# Fitting a minibinder to a LysR-type helix-turn-helix domain

The starting design is a helical minibinder of 94 residues that lies against a LysR-type helix-turn-helix domain from Gammaproteobacteria, mainly through its fourth and fifth helices.

Target sequence: MKLQQLRYIWEVNRHNLNVSATAQSLFTSQPGISKQIRLLEDELGVEIFARSGKHLTRVTPAGQSIIDLAGQVLRLTDNIKQVAQGA

Starting binder: DEEEEREPLSDEEVEYMERLIRRLKNPKLRKEARELLELARLSGNPKRYLRFLEFYVDNDLEADDEDEYREAAEGLARIKRSIRRERRERRRAQ

Predicted structure:
Amino acid sequence: MKLQQLRYIWEVNRHNLNVSATAQSLFTSQPGISKQIRLLEDELGVEIFARSGKHLTRVTPAGQSIIDLAGQVLRLTDNIKQVAQGA
Amino acid sequence: DEEEEREPLSDEEVEYMERLIRRLKNPKLRKEARELLELARLSGNPKRYLRFLEFYVDNDLEADDEDEYREAAEGLARIKRSIRRERRERRRAQ
């Protein structure tokens, strides 16, 4: 599990499930985001987002809990880096 | 916070980022990342661009395959183009 993957699910949720807009805001590609989200879902054994064709339609119940936790992890990671910067 | 994002980078933030960049394996990418750090320092949104720079340096350091290496390098290149576009737009608005 990578921090990159947690960032992507967090940001996709913040962009109302619009992966193309998320990719633009993060200076990356839509296929890159989609790959990393699918890799995370495969590792965890659950879907975070429900899909219709290639489009994300909603956050699953498990997905909402995972995204909430991802936000906390990302915040704590930022805190760790701030401590290191002040050392 | 948007106000914090426009503040200049501290010496500590720059030094931390320089240490992180030194860990990159590819010498051309290290040079690109250092150049981007300087562009970010002089940009209209130094802290915002620093966070993206850090994100893509971390992505390279943790990459597992060629697609991930390519996406990290492309991320850095896109940030650089974005800073250059922002700078041109500021000059035209004057």
């Amino acid at each position: 599990m990578k921090l990159q993957q947690l960032r992507y699910i967090w940001e996709v949720n913040r962009h109302n499930l619009n992966v193309s807009a998320t990719a633009q805001s993060l200076f990356t590609s839509q296929p890159g985001i989609s790959k990393q989200i699918r890799l995370l879902e495969d590792e965890l054994g659950v879907e975070i987002f429900a899909r219709s064709g290639k489009h994300l339609t909603r956050v699953t119940p498990a997905g909402q809990s995972i995204i909430d936790l991802a936000g906390q992890v990302l915040r704590l990671t930022d805190n760790i880096k701030q401590v290191a910067q002040g050392a | 916070d948007e106000e914090e994002e426009r503040e200049p980078l501290s010496d500590e933030e720059v030094e931390y980022m320089e240490r992180l960049i030194r860990r990159l394996k590819n010498p051309k990418l290290r040079k690109e990342a250092r150049e981007l750090l300087e562009l970010a320092r002089l940009s209209g949104n130094p802290k915002r661009y620093l966070r993206f720079l850090e994100f893509y340096v971390d992505n390279d350091l943790e990459a597992d395959d060629e697609d991930e290496y390519r996406e990290a390098a492309e991320g850095l290149a896109r940030i650089k183009r974005s800073i250059r576009r922002e700078r041109r737009e500021r000059r035209r608005a004057q």

The binder's helix 4 rests on the target's Gln4, Arg7 and Tyr8, and joins helix 5 in surrounding the target's Phe27. Acidic binder residues pair with the target's Lys2, Lys35 and Lys81, while helix 2 reaches the target's Gln85.

All the structures and binding effects described here are computed, and none has been measured. Each mutant is built on the best design so far, the incumbent, and compared with it.

## Helices 2 and 4 and the loop beyond

What happens when E12G and Y16F in helix 2 join N59D in helix 4? The trio is predicted to diminish binding sharply. In the incumbent, Glu12 grazes the target's Gln85, Tyr16 lies against its Lys81 and Gln85, and Asn59 rests on its Gln4. The mutant has no dependable modelled position, and this comparison cannot apportion the blame.

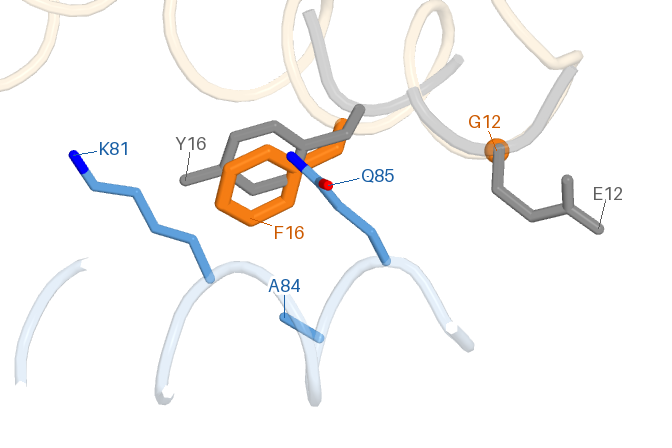
Y16F and E12G near the target's Lys81, Ala84 and Gln85, with old side chains gray, new ones orange and target residues blue. Dashes in these pictures mark polar contacts in a single prediction; some don't hold up in repeat predictions, and the text doesn't count them.

How does the design fare with E13Q, F55A and D65N? Very poorly: the set is predicted to be highly harmful, with no clear docking. Glu13 only brushes the target's Gln85, but Phe55 covers its Gln4, Arg7 and Tyr8, and Asp65 forms a salt bridge with its Lys35. Either the lost ring or the lost charge could be responsible.

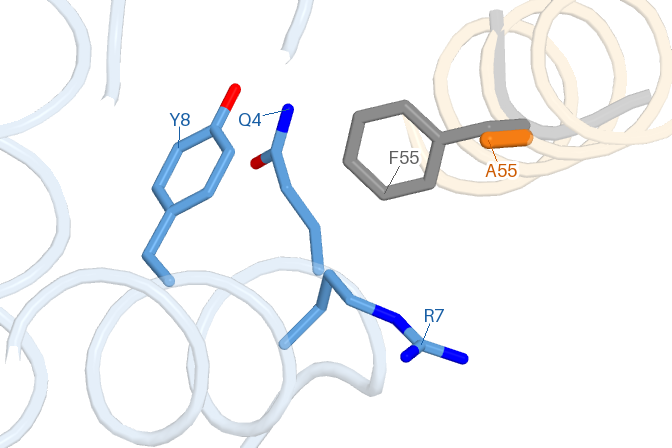
F55A beside the target's Gln4, Arg7 and Tyr8.

What about D58G alone, in helix 4? It is predicted to diminish binding greatly, leaving the binder's placement uncertain. Asp58 makes a salt bridge with the target's Lys81. Glycine removes that charge and also tends to loosen helices, so the cost may lie in both the contact and the structure supporting it.

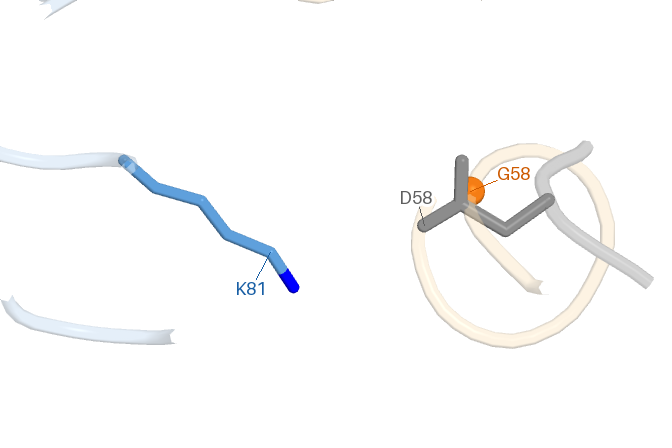
D58G and the target's Lys81.

And N59D by itself, next door? This too is predicted to be very harmful, and no reliable complex emerges. Asn59 sits against the target's Gln4. Aspartate has nearly the same shape, but it is charged and lacks the amide's hydrogen bond donor, which suggests that this spot dislikes a partly buried acid. N59D could account for the first mutant's result unaided.

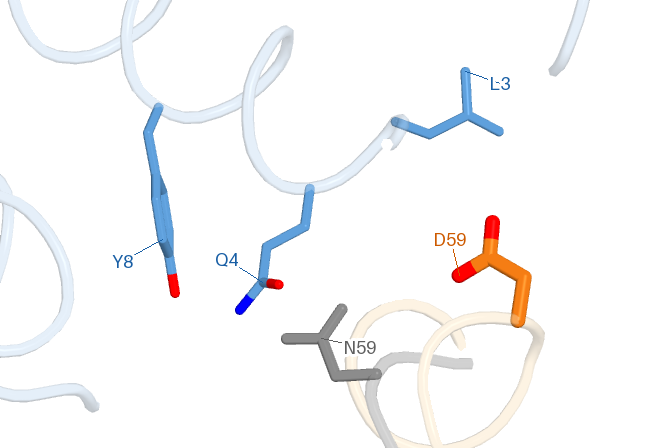
N59D laid onto the earlier design's pose, near the target's Leu3, Gln4 and Tyr8.

## Helix 5 and its neighbours

Where do Y16N, D64A and D67V lead? To a steep predicted drop in binding, without a convincing pose. Tyr16 gives up the ring that meets the target's Lys81 and Gln85, while Asp64 and Asp67 lose the charges that pair with its Lys2 and Lys35, respectively. Weaker attraction to the lysines is a plausible cause, though no single mutation is isolated.

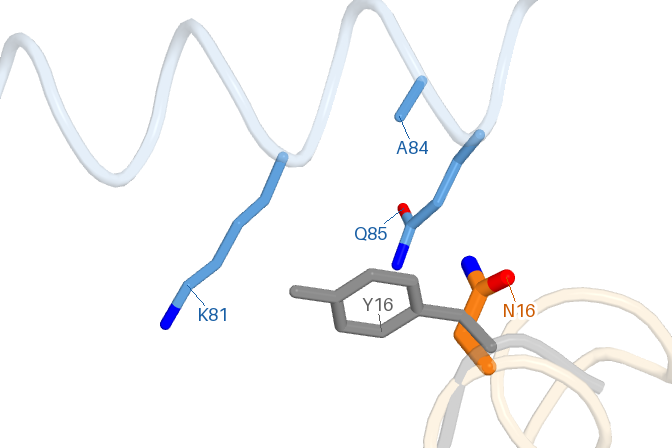
Y16N with the target's Lys81, Ala84 and Gln85.

What follows from E62V, D67E and E71T? Together they are predicted to be severely harmful, and the docking becomes unclear. Glu62 hydrogen bonds through its backbone to the target's Lys2, Asp67 pairs with its Lys35, and Glu71 hydrogen bonds to its Thr28 and Ser29. D67E keeps the charge, but valine and threonine are shorter than glutamate and less comfortable in helices, which may matter more.

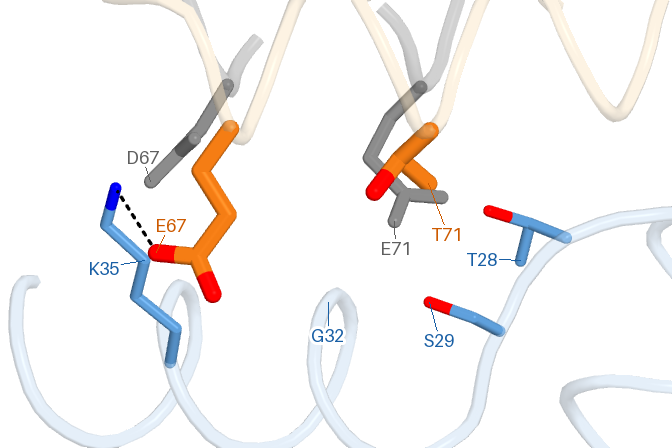
E71T and D67E near the target's Thr28, Ser29, Gly32 and Lys35.

What does A72N do in helix 5? It is predicted to boost binding greatly, and the mutant becomes the incumbent. Ala72 has no lasting contact, and Asn72 just reaches the target's Gln4. Elsewhere, the binder's Tyr16 gains packing on the target's Ala84, and its Arg19 hydrogen bonds to that residue's backbone. Glu62 trades its backbone bond to the target's Lys2 for packing, and Tyr56 leaves the target's Thr28. So light a touch hardly explains the gain; the whole binder may be settling differently.

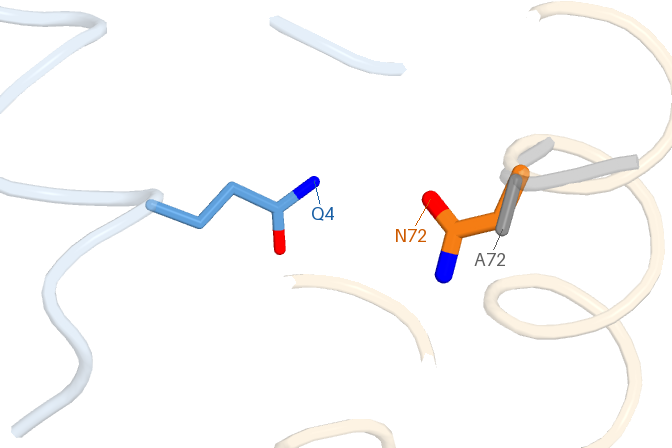
A72N and the target's Gln4.

## Helix 4 and the ends of the target chain

With Asn72 in place, how do E12G, Y16F and N59D perform? They are again predicted to diminish binding drastically, with no trustworthy pose. Here the incumbent's Glu12 skims the target's Gln85, Tyr16 meets its Ala84 and Gln85, and Asn59 still leans on its Gln4. Given its earlier showing alone, N59D is the leading suspect.

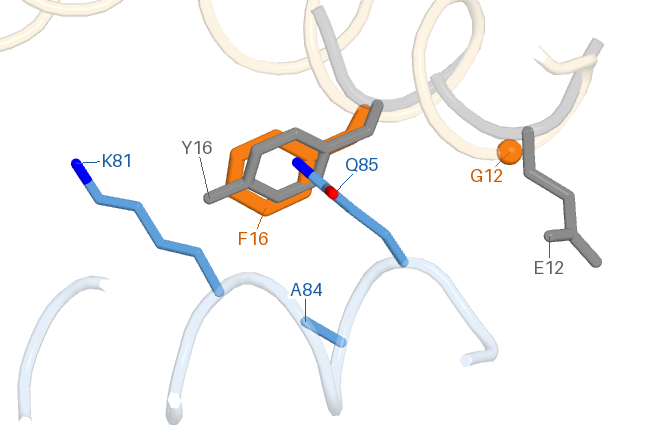
Y16F and E12G beside the target's Lys81, Ala84 and Gln85.

What if N59D comes with D58E? The pair is predicted to be very harmful, and the binder finds no definite seat. Glutamate keeps the charge with which Asp58 engages the target's Lys81, but an acid again replaces Asn59 against the target's Gln4. That likely obscures any effect of D58E itself.

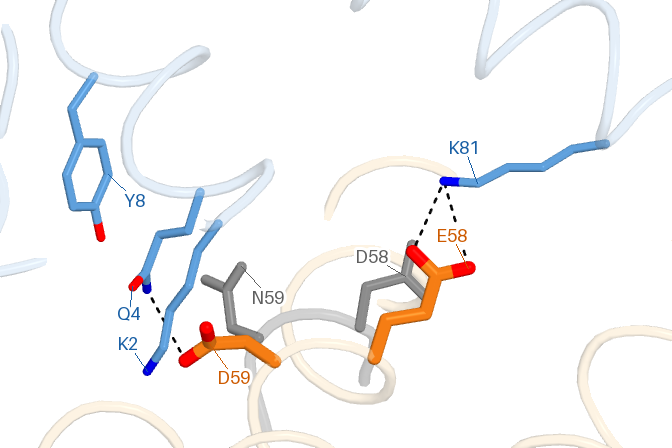
N59D and D58E with the target's Lys2, Gln4, Tyr8 and Lys81.

How does A63K, in the loop after helix 4, turn out? It is predicted to diminish binding heavily, and the arrangement of the complex is left in doubt. Ala63 makes only glancing contact with the target's Lys2. A long, positive side chain here may repel that lysine or distract the binder's acids that hold it.

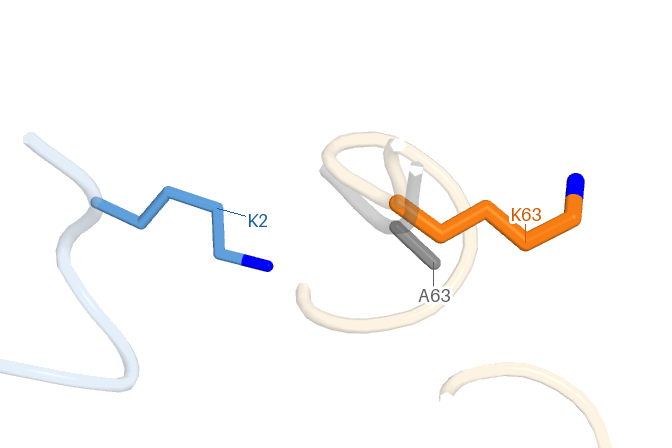
A63K next to the target's Lys2.

What comes of E62T with I79F? A large loss of binding is predicted, along with an unresolved pose. In this incumbent, Glu62 lies against the target's Lys2 and Leu3 and hydrogen bonds to the backbone of its Leu3 and Gln4, while Ile79 presses on its Phe27. Threonine may be too short for those bonds, or phenylalanine too bulky for its site.

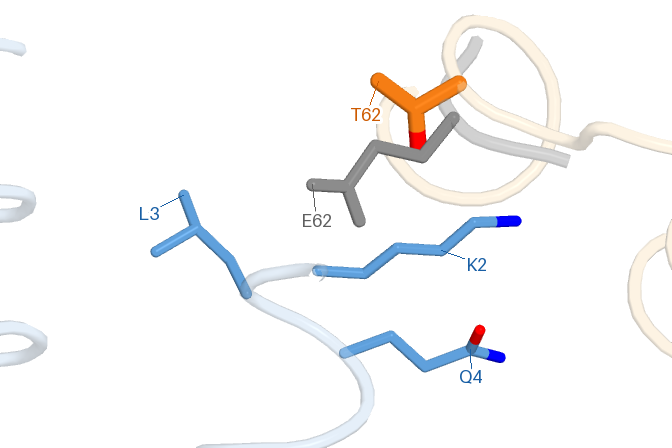
E62T near the target's Lys2, Leu3 and Gln4.

## Around the target's Leu26 and Phe27

Does F52H in helix 4 make a difference? Hardly any: it is predicted to be harmless, and the incumbent stays. Phe52 touches the target's Leu26 and Phe27, whereas His52 keeps only Phe27. A smaller, more polar ring seems sufficient.

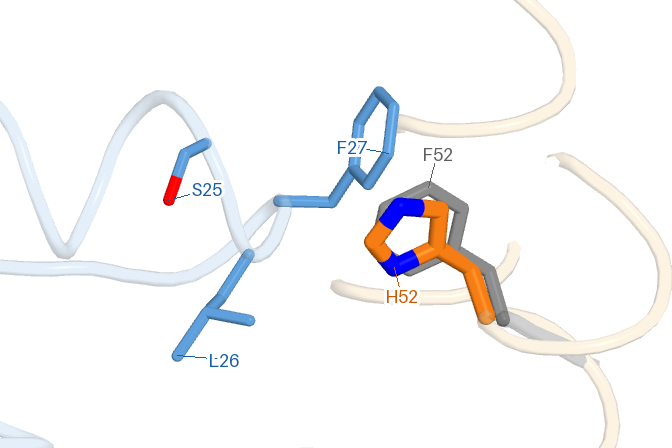
F52H with the target's Ser25, Leu26 and Phe27.

And F55M, one turn along? Predicted binding is about the same, so it is not adopted. Phe55 spans the target's Gln4, Arg7 and Tyr8, while Met55 turns to its Leu26. The binder's Glu68 gains a salt bridge with the target's Lys35, and its Arg19 loses the bond to the target's Ala84. With alanine seen only in a much poorer triple mutant, the position may need hydrophobic bulk more than a ring.

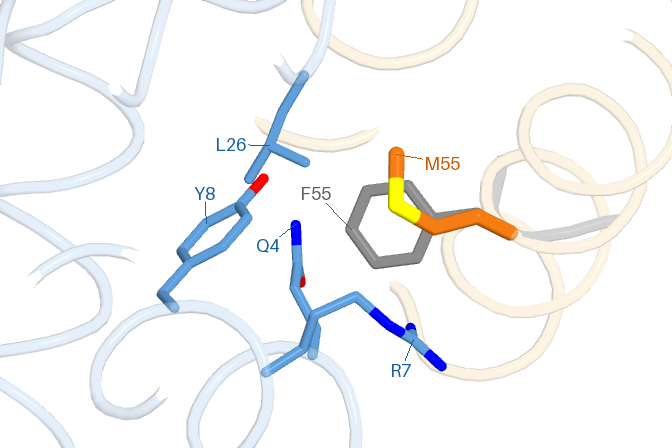
F55M among the target's Gln4, Arg7, Tyr8 and Leu26.

What is the effect of L50Y, F52H and Y56I together? They are predicted to boost binding, and all three pass into the new incumbent. Tyr50 lightly touches the target's Gln85, where Leu50 had no stable contact. His52 retains the target's Phe27, and Phe55 adds its Leu26. Ile56 only grazes the target's Phe27, giving up Tyr56's packing there and its hydrogen bonds to the backbone of the target's Leu26 and Phe27. F52H alone changed little, which points toward the other mutations or the combination, but the contacts offer no clear explanation.

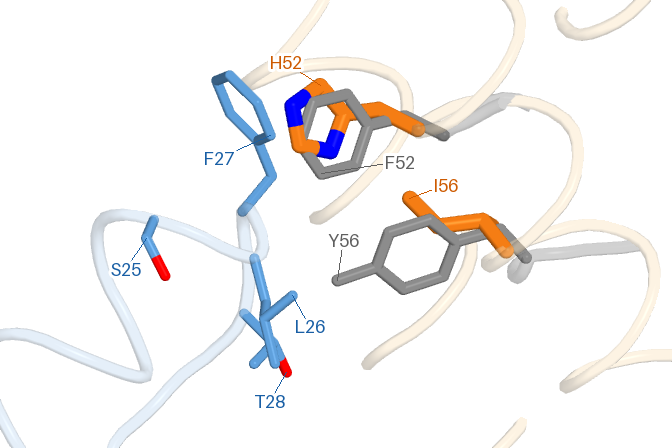
F52H and Y56I near the target's Ser25, Leu26, Phe27 and Thr28.

## Helices 2 and 5 and the target's Gln85

How do Y16A, E68L and I79T play out? They are predicted to be strongly harmful, yielding no credible docking. Tyr16 rests on the target's Gln85 and Ile79 on its Phe27, while Glu68 forms a salt bridge with its Lys2 and a hydrogen bond with its Gln36. Leucine can make neither polar interaction, and the other replacements offer less packing surface, so any of them could contribute.

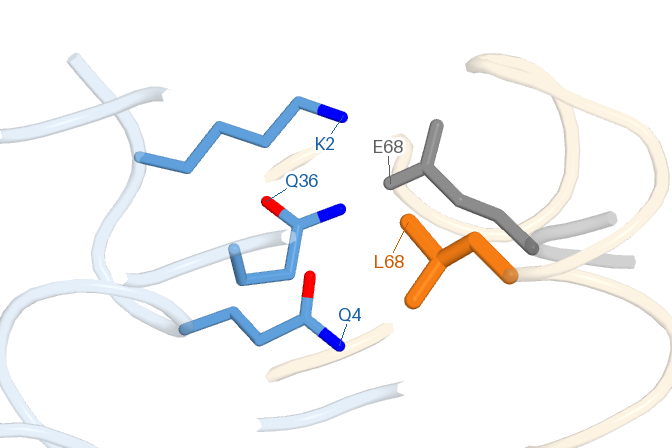
E68L laid onto the earlier design's pose, with the target's Lys2, Gln4 and Gln36.

What about E12G paired with I79L? This mutant is predicted to be helpful and takes over as the incumbent. Gly12 brushes the target's Gln85 as Glu12 did, Leu79 sits on its Phe27 as Ile79 did, and the binder's Glu13 now settles against the target's Gln85. Leucine may suit the helix better, or glycine may make room, but their shares are unknown. E12G is evidently acceptable in this setting.

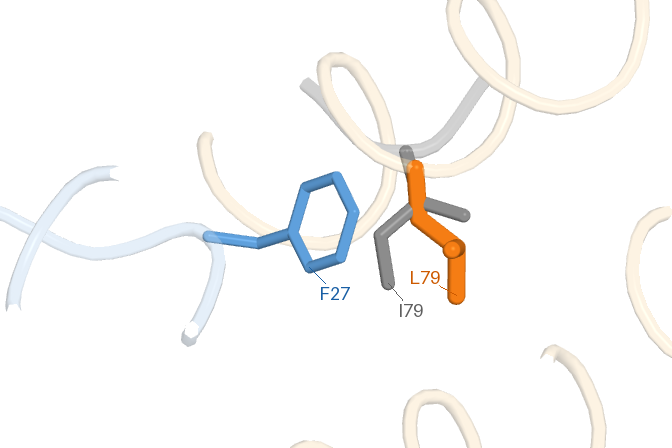
I79L against the target's Phe27.

Does S10T, in the loop before helix 2, change anything? It is predicted to be harmless, with no real gain, and is left behind. Serine and threonine both make only faint contact with the target's Gln85, so the extra methyl group probably has little to do.

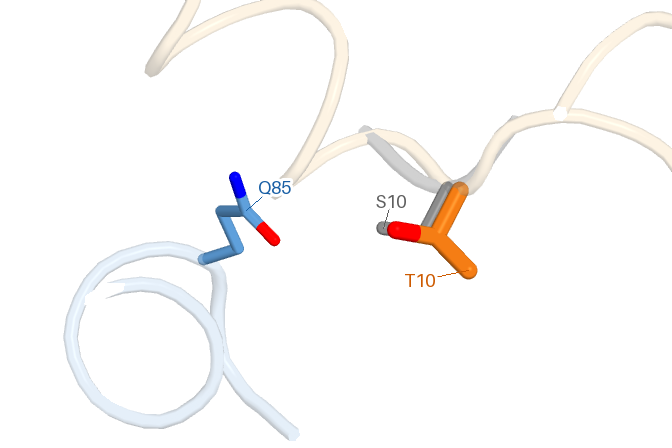
S10T and the target's Gln85.

What does G75N bring to helix 5? Binding is predicted to stay roughly level, and the incumbent holds. Gly75 scarcely reaches the target's Phe27, whereas Asn75 lies against its Phe27 and Thr28 and hydrogen bonds to the latter. The cost of stripping water from the amide may cancel the added contacts.

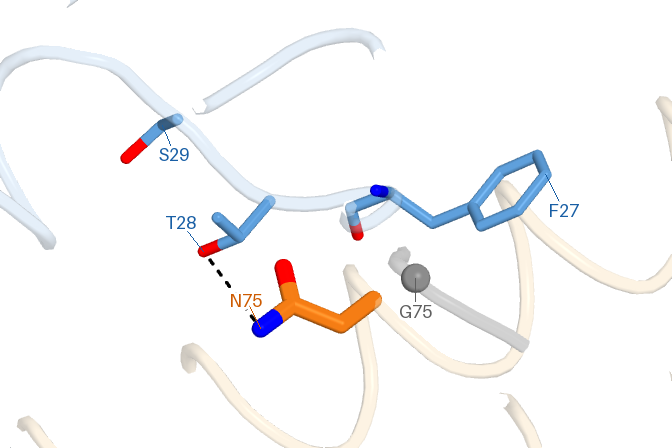
G75N beside the target's Phe27, Thr28 and Ser29.

How does Y16F do on its own? It is predicted to be harmless but no better, so tyrosine remains. Phe16 keeps Tyr16's packing on the target's Ala84 and Gln85 and adds its Lys81. The hydroxyl appears dispensable, which further implicates N59D in the earlier triple mutants.

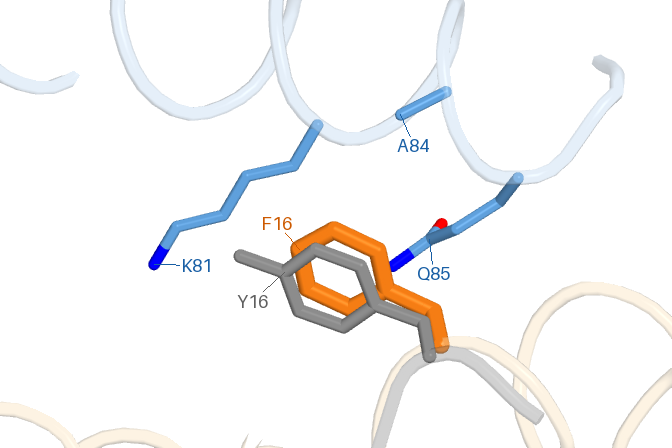
Y16F with the target's Lys81, Ala84 and Gln85.

## The whole interface

The best design carries E12G, L50Y, F52H, Y56I, A72N and I79L. It is predicted to bind far better than the start, with a confidently modelled interface.

Final binder: DEEEEREPLSDGEVEYMERLIRRLKNPKLRKEARELLELARLSGNPKRYYRHLEFIVDNDLEADDEDEYRENAEGLARLKRSIRRERRERRRAQ

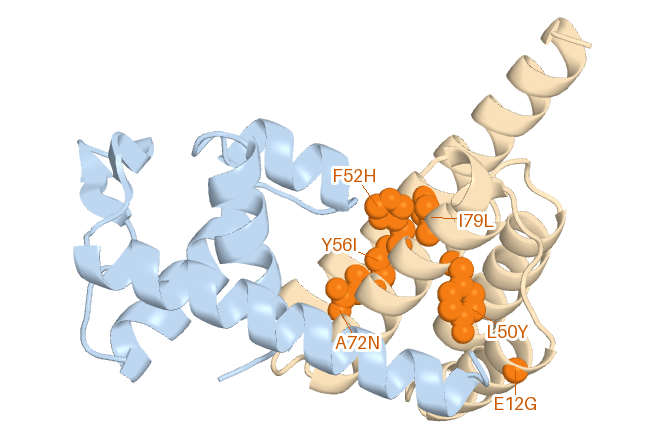
The final complex, with the target pale blue, the binder pale orange and side chains that differ from the start as orange spheres.

The predictions favor acids facing the target's lysines: Glu54 and Asp58 at Lys81, Asp64 and Glu68 at Lys2, and Asp65 and Glu68 at Lys35. Of these, only Asp58 is tested alone. They also favor a neutral Asn59 at the target's Gln4, with Asn72 nearby. The binder's Glu62 and Glu71 supply hydrogen bonds to the target's Lys2 and Ser29, respectively.

For packing, the models favor a large hydrophobic residue at binder position 55, and His52, Arg78, Leu79 and Ser82 around the target's Phe27. At the target's C-terminal end, they favor an aromatic ring at binder position 16, joined by Glu13 and by Tyr50, which hydrogen bonds to the target's Gln85 in the final model.

The clearest things to avoid, by these predictions, are glycine at binder position 58, aspartate at 59 and lysine at 63. Shrinking positions 16, 55 or 62, or putting phenylalanine or threonine at 79, also looks risky, although those mutations appear only in combinations.